# Side-chain replacements in a nanobody against a LuxR-type helix-turn-helix protein

The starting design is a 124-residue nanobody modelled against an HTH luxR-type domain-containing protein from Alphaproteobacteria.

Target: MTAQFALDESAGLKGQGNSVAGCARWPINLYDVMTPRQLEIMLLLCEGMVNKQIAYELDVSIATIKVHIRNAITRLGAKNRTNAVAIVAANSAIFRNAAG

Starting nanobody: QVQLQESGGGLVQAGGSLKLSCTASGLTSNTVALGWFRQIARKKREFVASIALLNGRLNYLDSVKGRFIISRDDAKNTLYLQMNSLKPEDTAVYYCAAHVMKVVGLLIEFEDYWGQGTQVTVSS

Co-folded model of the target and the binder:
């Protein structure tokens, strides 16, 4: 499953300092944005699973799950875990389509 | 704030080589990629090469594959473009760029940051 999704066509800020060429087109994909493990764990959190359940499901320690969640929070620039989950849920078309 | 500054441009004969450098400051954990774009006179900027910071994945414009090599020195926050077998068609202003993910409300958006550009001129 490899997605060339719309992340590279962001309609974000029009070039701080100069948007000479308009929106730049970057050949990025979903796994350039989040690791497969980060995405997997964030999607399970969106389904309402808690750290212990996720650790069991993925056959890793709870400490490992906490590290991945912390890294995902930082990657997204989220305020906390709840905010990170909300961000992933609000952009589910991007994340779910790439995963499917 | 992301700030980028290019250097290493100049005049070179066809078949020659140049190595561009870009110093970056203010990179954040939500910087997705660093790369090079170029602007040939009176055309829009075109993608040349990139490195995704999370996984090291490389991408190249088809016309430069095998001739250009993008690399990064993490310790120095410096991005490089080794340009070999240069052709007159490679004449352009080359820009270092950063592709940054940001969240506005709950929506993911992207923002690009650019250097000032460095001229590369390839004479026949």
């Amino acid at each position: 499953m490899t997605a060339q999704f719309a992340l590279d066509e962001s309609a974000g800020l029009k070039g701080q300092g100069n948007s000479v060429a308009g929106c730049a087109r970057w050949p990025i994909n979903l796994y350039d944005v989040m690791t497969p493990r980060q995405l997997e764990i964030m999607l399970l959190l969106c389904e309402g699973m808690v750290n212990k359940q996720i650790a069991y499901e993925l056959d890793v320690s709870i400490a490992t799950i906490k590290v991945h969640i912390r890294n995902a929070i930082t990657r997204l620039g989220a305020k906390n875990r709840t905010n990170a989950v909300a961000i992933v849920a609000a952009n589910s078309a991007i994340f779910r389509n790439a995963a499917g | 704030q992301v700030q980028l500054q290019e250097s290493g441009g100049g005049l070179v004969q066809a078949g020659g080589s140049l190595k561009l450098s870009c110093t970056a400051s203010g990179l954040t954990s939500n910087t997705v990629a660093l790369g090079w774009f170029r602007q040939i006179a009176r055309k829009k900027r075109e993608f040349v090469a990139s490195i995704a910071l999370l996984n090291g994945r490389l991408n190249y414009l088809d016309s430069v594959k095998g001739r250009f090599i993008i690399s990064r020195d993490d310790a120095k926050n410096t991005l490089y473009l080794q340009m070999n077998s240069l052709k007159p068609e490679d004449t352009a202003v080359y820009y270092c760029a950063a592709h940054v993910m940001k969240v506005v409300g709950l929506l993911i958006e992207f923002e690009d940051y650019w250097g000032q550009g460095t001229q590369v001129t390839v004479s026949s």

Numbering is sequential along each chain, not an antibody scheme. The nanobody surrounds Trp26, on a target loop, with framework and CDR side chains. CDR1 lies against target Thr74 and Arg75, CDR2 hydrogen-bonds to target Asp32, and CDR3 stretches across the target's Ile87, Asn91 and Phe95.

Every structure and outcome here is computed, with each verdict resting on how a predicted interface scores and none on an experiment. Each mutant is built from the running best, initially the starting design, and compared with it.

## p.Ala97Gln

Ala97 in CDR3 packs against target Trp26. With glutamine here, the mutant is far inferior by the score. Gln97 still meets the tryptophan, but the pose shifts, and contacts made by nanobody Phe37, Asn59 and Asp112 are lost. There is probably too little room for a long polar side chain.

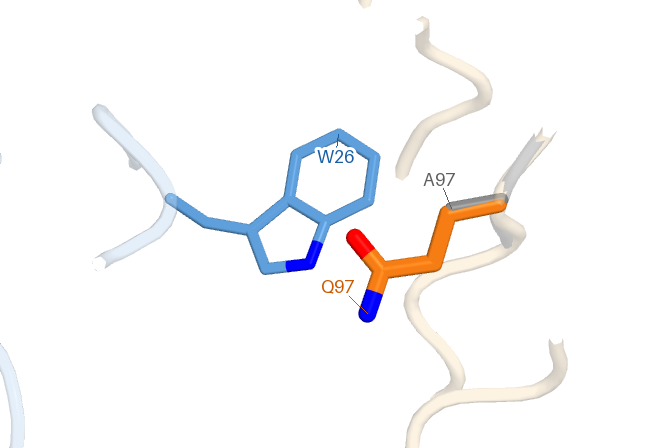
p.Ala97Gln beside target Trp26, with the old binder overlaid on the new pose (old side chain gray, new orange, target blue). The close-ups each come from a single predicted structure, whose polar contacts are dashed; the discussion ignores those that don't recur across predictions.

## p.Leu54Ser, p.His99Glu and p.Leu106Gly

Leu54 in CDR2 covers target Asp32, Met34, Thr35 and Arg75. In CDR3, His99 hydrogen-bonds to target Trp26 and rests on Ile28, while Leu106 lies on target Ala86 and Ala90. This mutant is far less likely to bind, by the model. No reliable pose emerges. Disturbing three patches at once may be too much, but the blame cannot be divided.

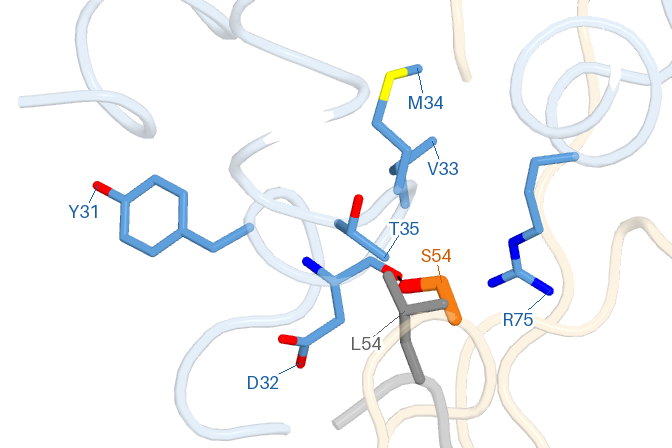
p.Leu54Ser with target Asp32, Met34, Thr35 and Arg75.

## p.Leu107Gln

Leu107 in CDR3 only grazes target Ala90 and Asn91. The replacement is predicted to be tolerated, with no real change. Glutamine grazes the same pair, so this side chain seems to contribute little.

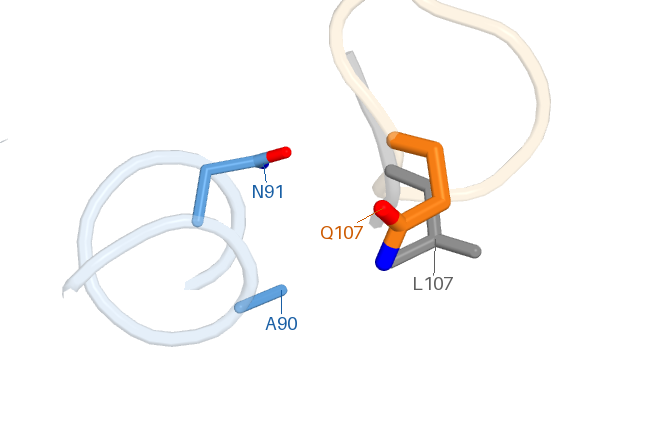
p.Leu107Gln near target Ala90 and Asn91.

## p.Asn30Trp

Asn30 in CDR1 makes only a glancing contact with target Arg75. Tryptophan leaves the design about level by the score. The ring settles on target Gly77, but nanobody Thr31 loses its backbone hydrogen bond to target Arg75, and the two effects may cancel.

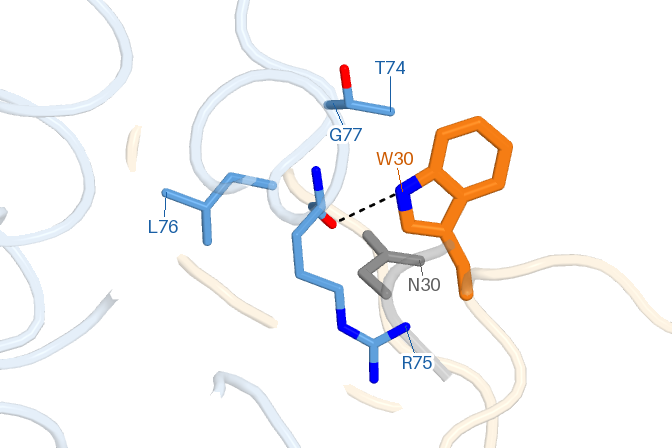
p.Asn30Trp alongside target Thr74 through Gly77.

## p.Leu34Tyr and p.Asp112Glu

Leu34 in CDR1 hardly reaches target Trp26, whereas Asp112 in CDR3 both packs against it and hydrogen-bonds to it. The pair is predicted to diminish binding. Tyr34 stays marginal and Glu112 loses the hydrogen bond. The pose shifts, and nanobody Arg57 and Asn59 release the backbone of target Pro27. The longer acid may misplace its carboxylate, though the tyrosine could also be responsible.

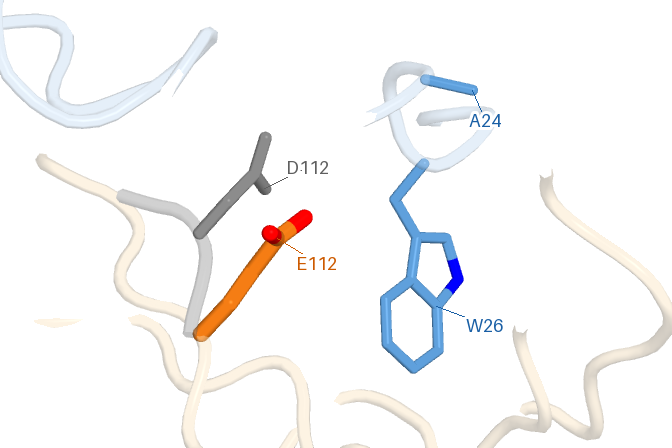
p.Asp112Glu with target Ala24 and Trp26.

## p.Val32Tyr

Val32 in CDR1 sits on target Ile28 and Asp32. The tyrosine mutant is a much poorer predicted binder. Its ring lies on target Val33 and Arg75 instead, with a hydrogen bond to the arginine's backbone. Nanobody Met101 loses both of those partners, and Thr31 loses its backbone bond. The ring apparently takes space its neighbours were already using.

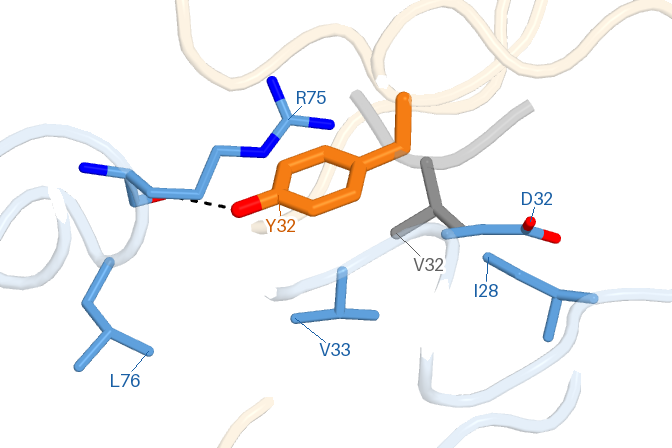
p.Val32Tyr among target Ile28, Asp32, Val33 and Arg75.

## p.Leu54Ile, p.Asn55Thr and p.Leu107Gly

Leu54 spans target Asp32, Met34, Thr35 and Arg75, and its CDR2 neighbour Asn55 hydrogen-bonds to target Asp32 and the Tyr31 backbone. Leu107 is peripheral. Together the replacements are inferior by the score. Ile54 retains only target Thr35 and Arg75, and Thr55 only the bond to Asp32. These shorter-reaching, beta-branched residues may fit less well, although Gly107 could contribute by loosening CDR3.

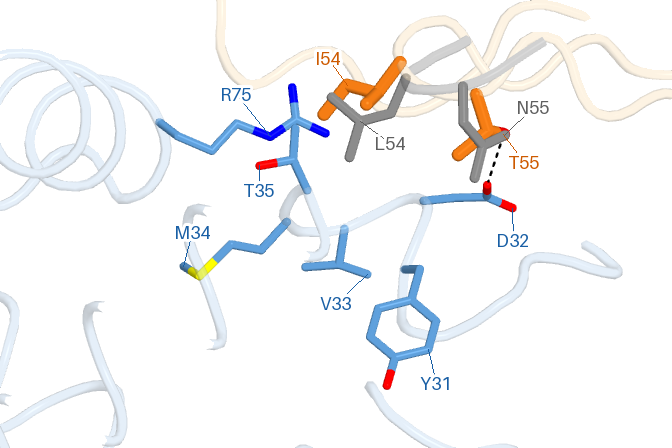
p.Leu54Ile and p.Asn55Thr facing target Tyr31 through Thr35 and Arg75.

## p.Leu106Ala

Leu106 rests on target Ala86 and Ala90, and its backbone hydrogen-bonds to target Asn91. Trimming it to alanine is predicted to be damaging. The backbone bond survives, but the packing goes. Two alanines make a low, nonpolar patch on the target helix, which presumably takes a longer side chain to cover.

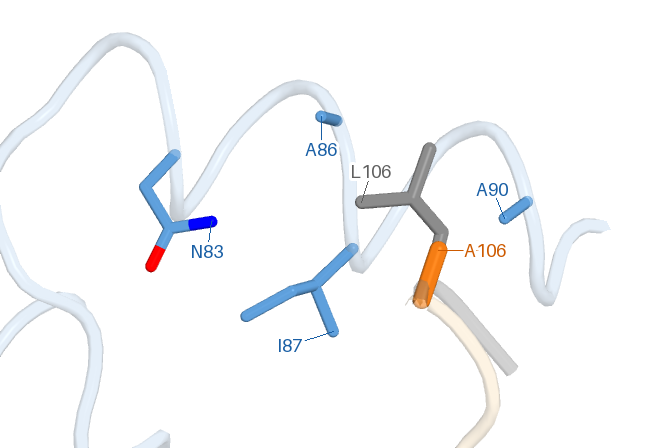
p.Leu106Ala opposite target Ala86, Ile87 and Ala90.

## p.Ser29Gln and p.His99Asn

Ser29 in CDR1 packs on target Thr74 and hydrogen-bonds to its backbone, while His99 contacts target Trp26 and Ile28, with a hydrogen bond to the former. This mutant is more likely to bind, by the model, and becomes the running best.

Both new residues keep the packing but give up those hydrogen bonds. Elsewhere, nanobody Phe37 gains target Arg25 and Arg57 gains target Asn29, while Phe110 leaves target Ile28. The contacts offer no clear explanation, and neither replacement can be credited alone.

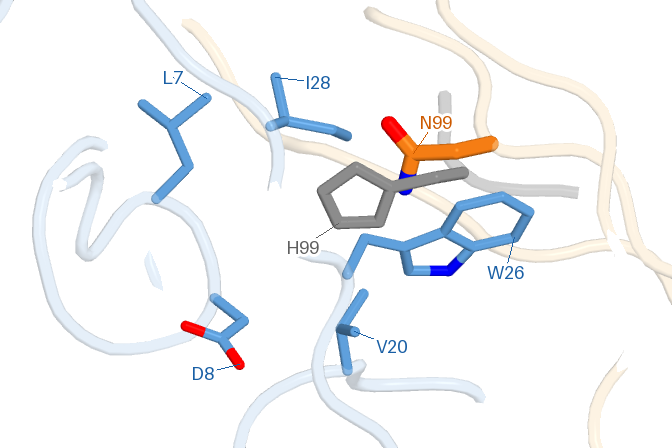
p.His99Asn with target Trp26 and Ile28.

## p.Arg57Pro, p.Met101Ile and p.Val103Arg

Arg57 in CDR2 forms a salt bridge with target Asp32 and a hydrogen bond to the Pro27 backbone. In CDR3, Met101 lies among target Val33, Arg75 and Leu76, and Val103 touches target Ile87. The combination is predicted to diminish binding sharply. The model cannot place this nanobody with confidence. Losing the salt bridge, shortening the methionine's reach and pushing a charge against a nonpolar residue are all plausible causes.

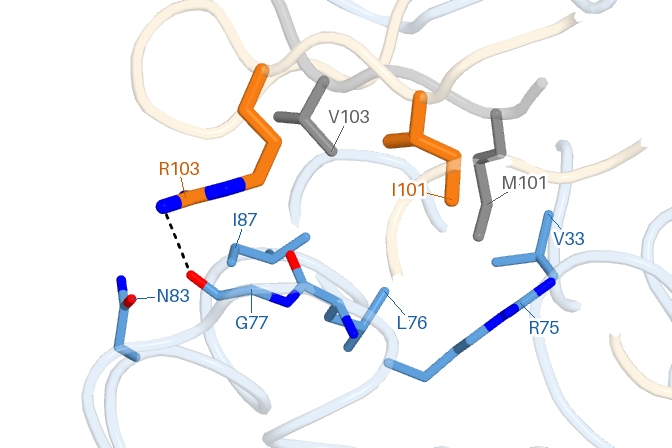
p.Val103Arg and p.Met101Ile with target Val33, Arg75, Leu76 and Ile87.

## p.Val32Ile, p.Ser50Leu and p.Glu111Val

Val32 touches target Ile28 and Asp32, Ser50 in CDR2 touches target Trp26, and Glu111 in CDR3 has no consistent partner. The result is a better predicted binder, and all three replacements enter the running best.

Ile32 keeps the valine's contacts, Leu50 covers target Pro27 as well as Trp26, and Val111 has no steady contact in this model. Nanobody Ile108 also picks up target Ile94, though Asn59 loses its bond to target Pro27. Modestly larger aliphatic groups may fill the interface better, but their individual shares are unknown.

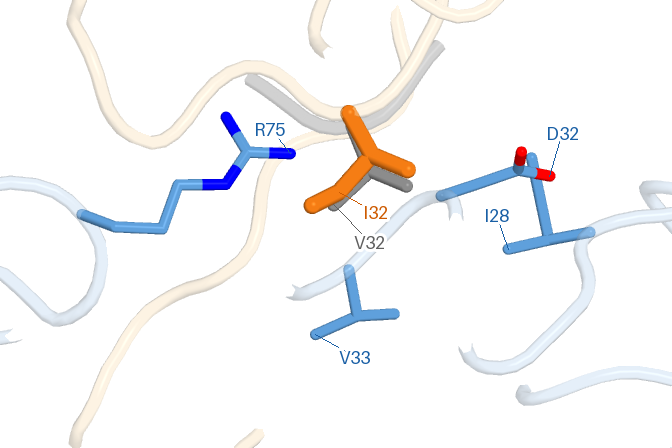
p.Val32Ile against target Ile28 and Asp32.

## p.Asn30Gln

In the running best, Asn30 hydrogen-bonds to the backbone of target Arg75. Glutamine is predicted to boost binding and is carried forward. It bonds to the backbones of both target Thr74 and Arg75, and packs on Leu76 and Gly77. The extra methylene probably brings the amide within reach of carbonyls exposed at the end of this helix, something tryptophan's bulk did not achieve.

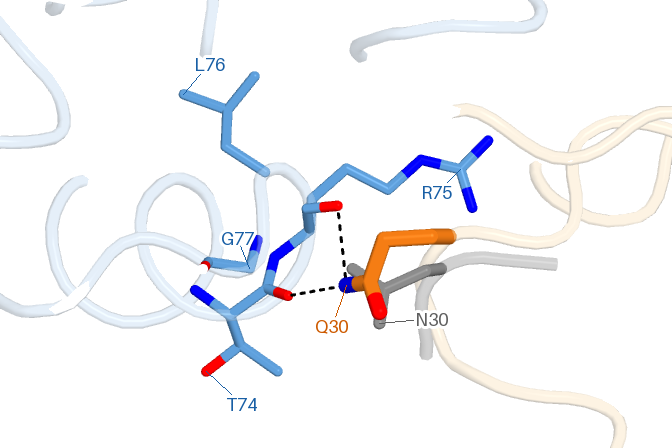
p.Asn30Gln beside target Thr74, Arg75, Leu76 and Gly77.

## p.Leu54Phe and p.Ile108Tyr

Leu54 still covers target Asp32, Met34, Thr35 and Arg75. Ile108 in CDR3 nestles among target Ile87, Asn91, Ile94 and Phe95, with a backbone bond to Asn91. By the score, the mutant is greatly inferior.

Phe54 adds target Val33, but nanobody Thr31 and Met101 lose target Arg75. Tyr108 reaches target Leu76 while giving up Asn91 and Ile94. Either ring may be too bulky for its site.

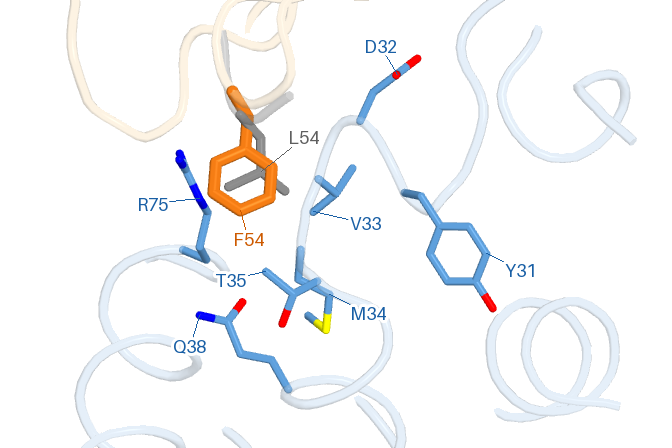
p.Leu54Phe with target Asp32 through Thr35 and Arg75.

## p.Thr31Asp

Thr31 in CDR1 engages target Arg75 through its own backbone. Aspartate leaves predicted binding essentially unchanged. The bond persists and no salt bridge appears, which suggests that the side chain matters little here.

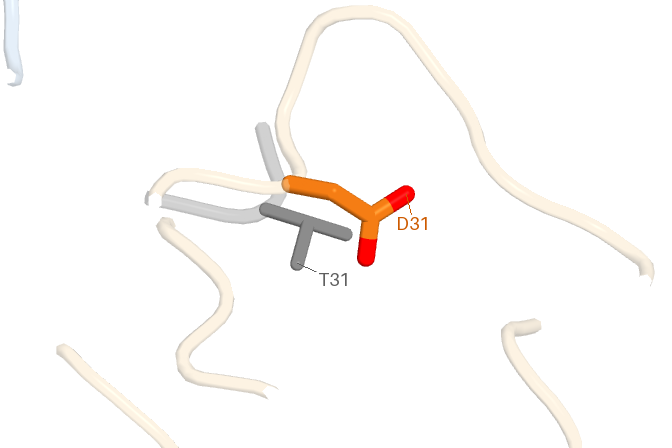
p.Thr31Asp, with no target residue close enough to be drawn.

## p.Gly35Glu

Gly35 in CDR1 has only a faint contact with target Trp26. The glutamate mutant is less likely to bind, by the model. It forms a salt bridge with target Arg25, but the pose shifts: nanobody Ala33 leaves target Trp26, Phe37 leaves target Ala24, and Thr31 loses its bond. Making room near the tryptophan seems to cost more than the charge pair returns.

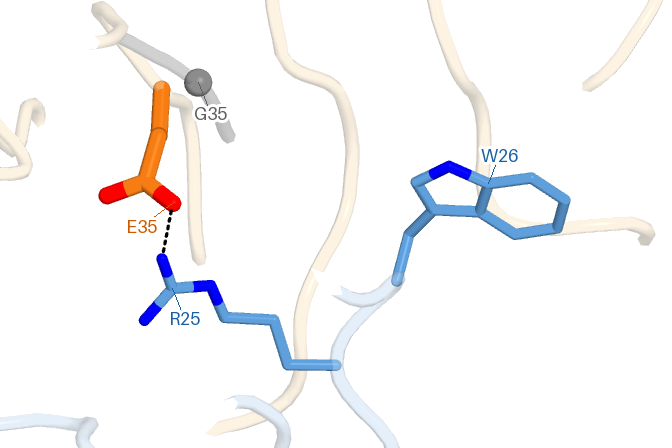
p.Gly35Glu with target Arg25 and Trp26.

## p.Gln30Asn, p.Val103Ile and p.Glu109Gly

Gln30 engages the target from Thr74 to Gly77, Val103 packs on target Ile87, and Glu109 in CDR3 just brushes target Leu13. These replacements are predicted to be very damaging.

Asn30 keeps only the bond to target Arg75, undoing the earlier gain. Ile103 still touches target Ile87, Gly109 has no steady partner, and nanobody Ile108 loses target Ile94. The reversal at position 30 probably explains part of the drop, and the CDR3 changes may add to it.

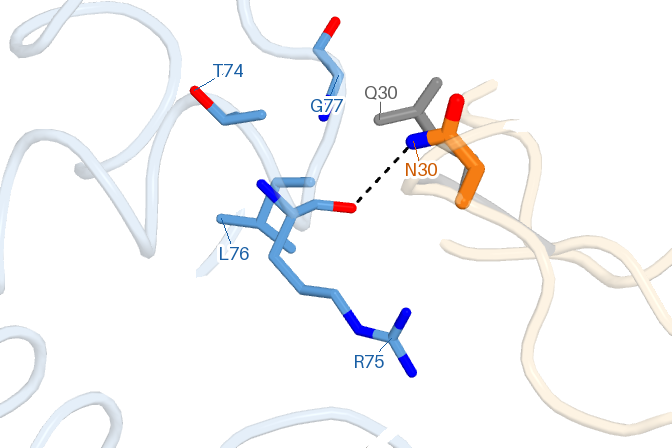
p.Gln30Asn next to target Thr74 through Gly77.

## p.Leu54Ser and p.Leu106Pro

Leu54 covers the target patch around Met34 and Arg75, and Leu106 covers target Ala86 and Ala90. Replacing both gives a far poorer predicted binder. Ser54 trades all its packing for a hydrogen bond to the target's Asp32 backbone, and Pro106 keeps only the backbone bond to target Asn91. Lost nonpolar coverage is the likely cause, in line with p.Leu106Ala.

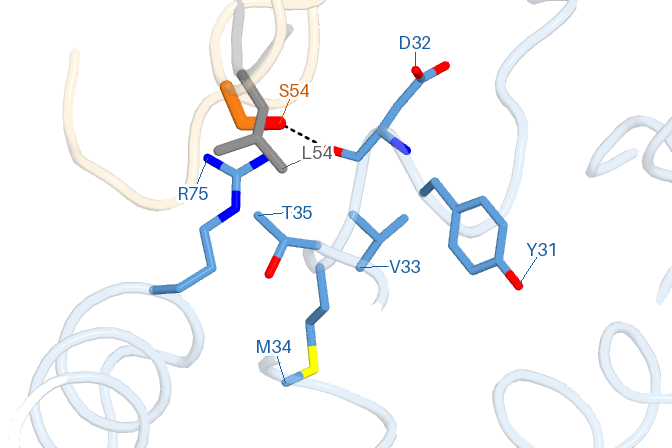
p.Leu54Ser near target Asp32, Met34, Thr35 and Arg75.

## p.Leu34Arg and p.Leu54Tyr

Leu34 lies at the fringe of target Trp26, while Leu54 packs on target Asp32, Met34, Thr35 and Arg75. This pair is predicted to diminish binding.

Arg34 remains marginal. Tyr54 hydrogen-bonds to target Gln38 but leaves Asp32, and nanobody Thr31 and Met101 lose target Arg75, as they do in the Phe54 mutant. The ring may crowd that arginine. However, position 34 normally points into the nanobody core, where a charge could also do harm.

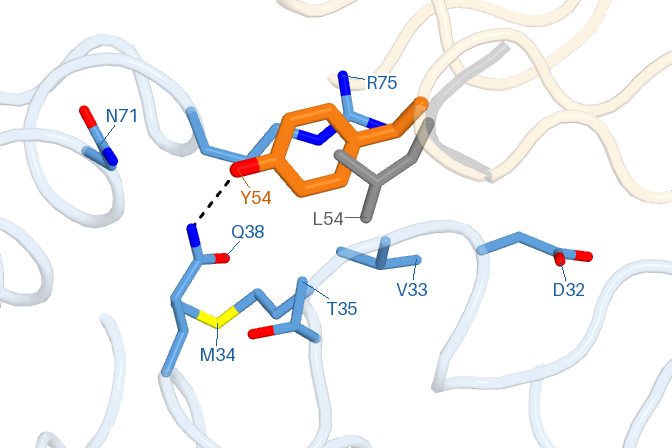
p.Leu54Tyr with target Met34, Thr35, Gln38 and Arg75.

## p.Thr31Asp and p.Asn99Met

Thr31 makes its backbone bond to target Arg75, and Asn99 now packs only on target Trp26. The mutant is neither superior nor inferior by the score. Asp31 keeps the bond, and Met99 adds target Ile28. Since p.Thr31Asp is neutral alone, position 99 appears to accept methionine about as readily as asparagine.

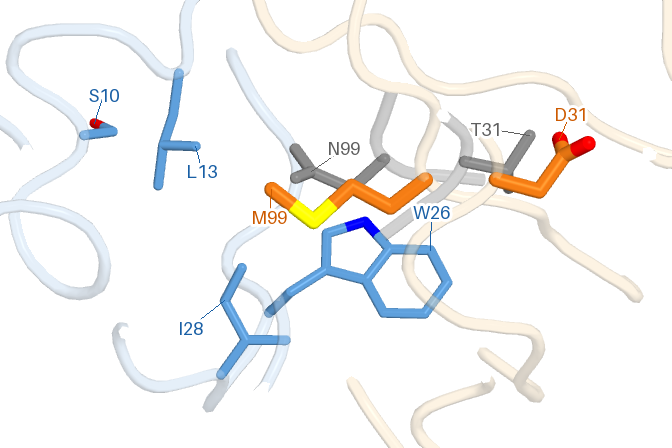
p.Asn99Met and p.Thr31Asp, with target Trp26 and Ile28 among the residues drawn.

## The best design overall

The best design carries p.Ser29Gln, p.Asn30Gln, p.Val32Ile, p.Ser50Leu, p.His99Asn and p.Glu111Val. It is far superior to the start by the score, and its interface is predicted with confidence.

Final nanobody: QVQLQESGGGLVQAGGSLKLSCTASGLTQQTIALGWFRQIARKKREFVALIALLNGRLNYLDSVKGRFIISRDDAKNTLYLQMNSLKPEDTAVYYCAANVMKVVGLLIEFVDYWGQGTQVTVSS

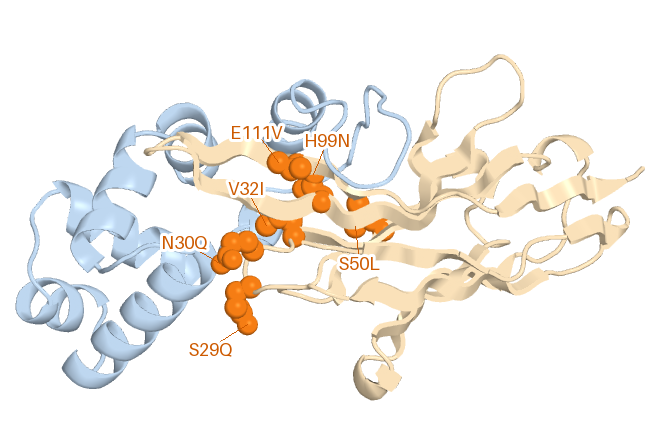
The final complex, with the target pale blue, the binder pale orange and side chains that differ from the start as orange spheres.

## What this target wants from a binder

Around target Trp26, the predictions favor a close-fitting enclosure: small residues at nanobody positions 35 and 97, packing from Phe37 and Leu50, and a hydrogen bond from Asp112. At the helix end from target Thr74 to Gly77, they favor glutamine at position 30, the only replacement that helps when tried alone. Target Asp32 is met by nanobody Asn55 and Arg57 in every running best.

Elsewhere the preference is for medium-sized nonpolar side chains: valine or isoleucine at 32, Met101 beside target Val33 and Leu76, Leu106 over target Ala86 and Ala90, and Ile108 near target Phe95. Leucine also looks best at 54, although its alternatives appear only in combinations. Nanobody positions 31 and 107 seem more forgiving.

The predictions argue against long acidic or polar side chains at 35 and 97, against shortening Leu106, and against aromatic rings at 32 and probably 54 and 108. A new hydrogen bond or salt bridge does not appear to pay when it displaces the contacts around it.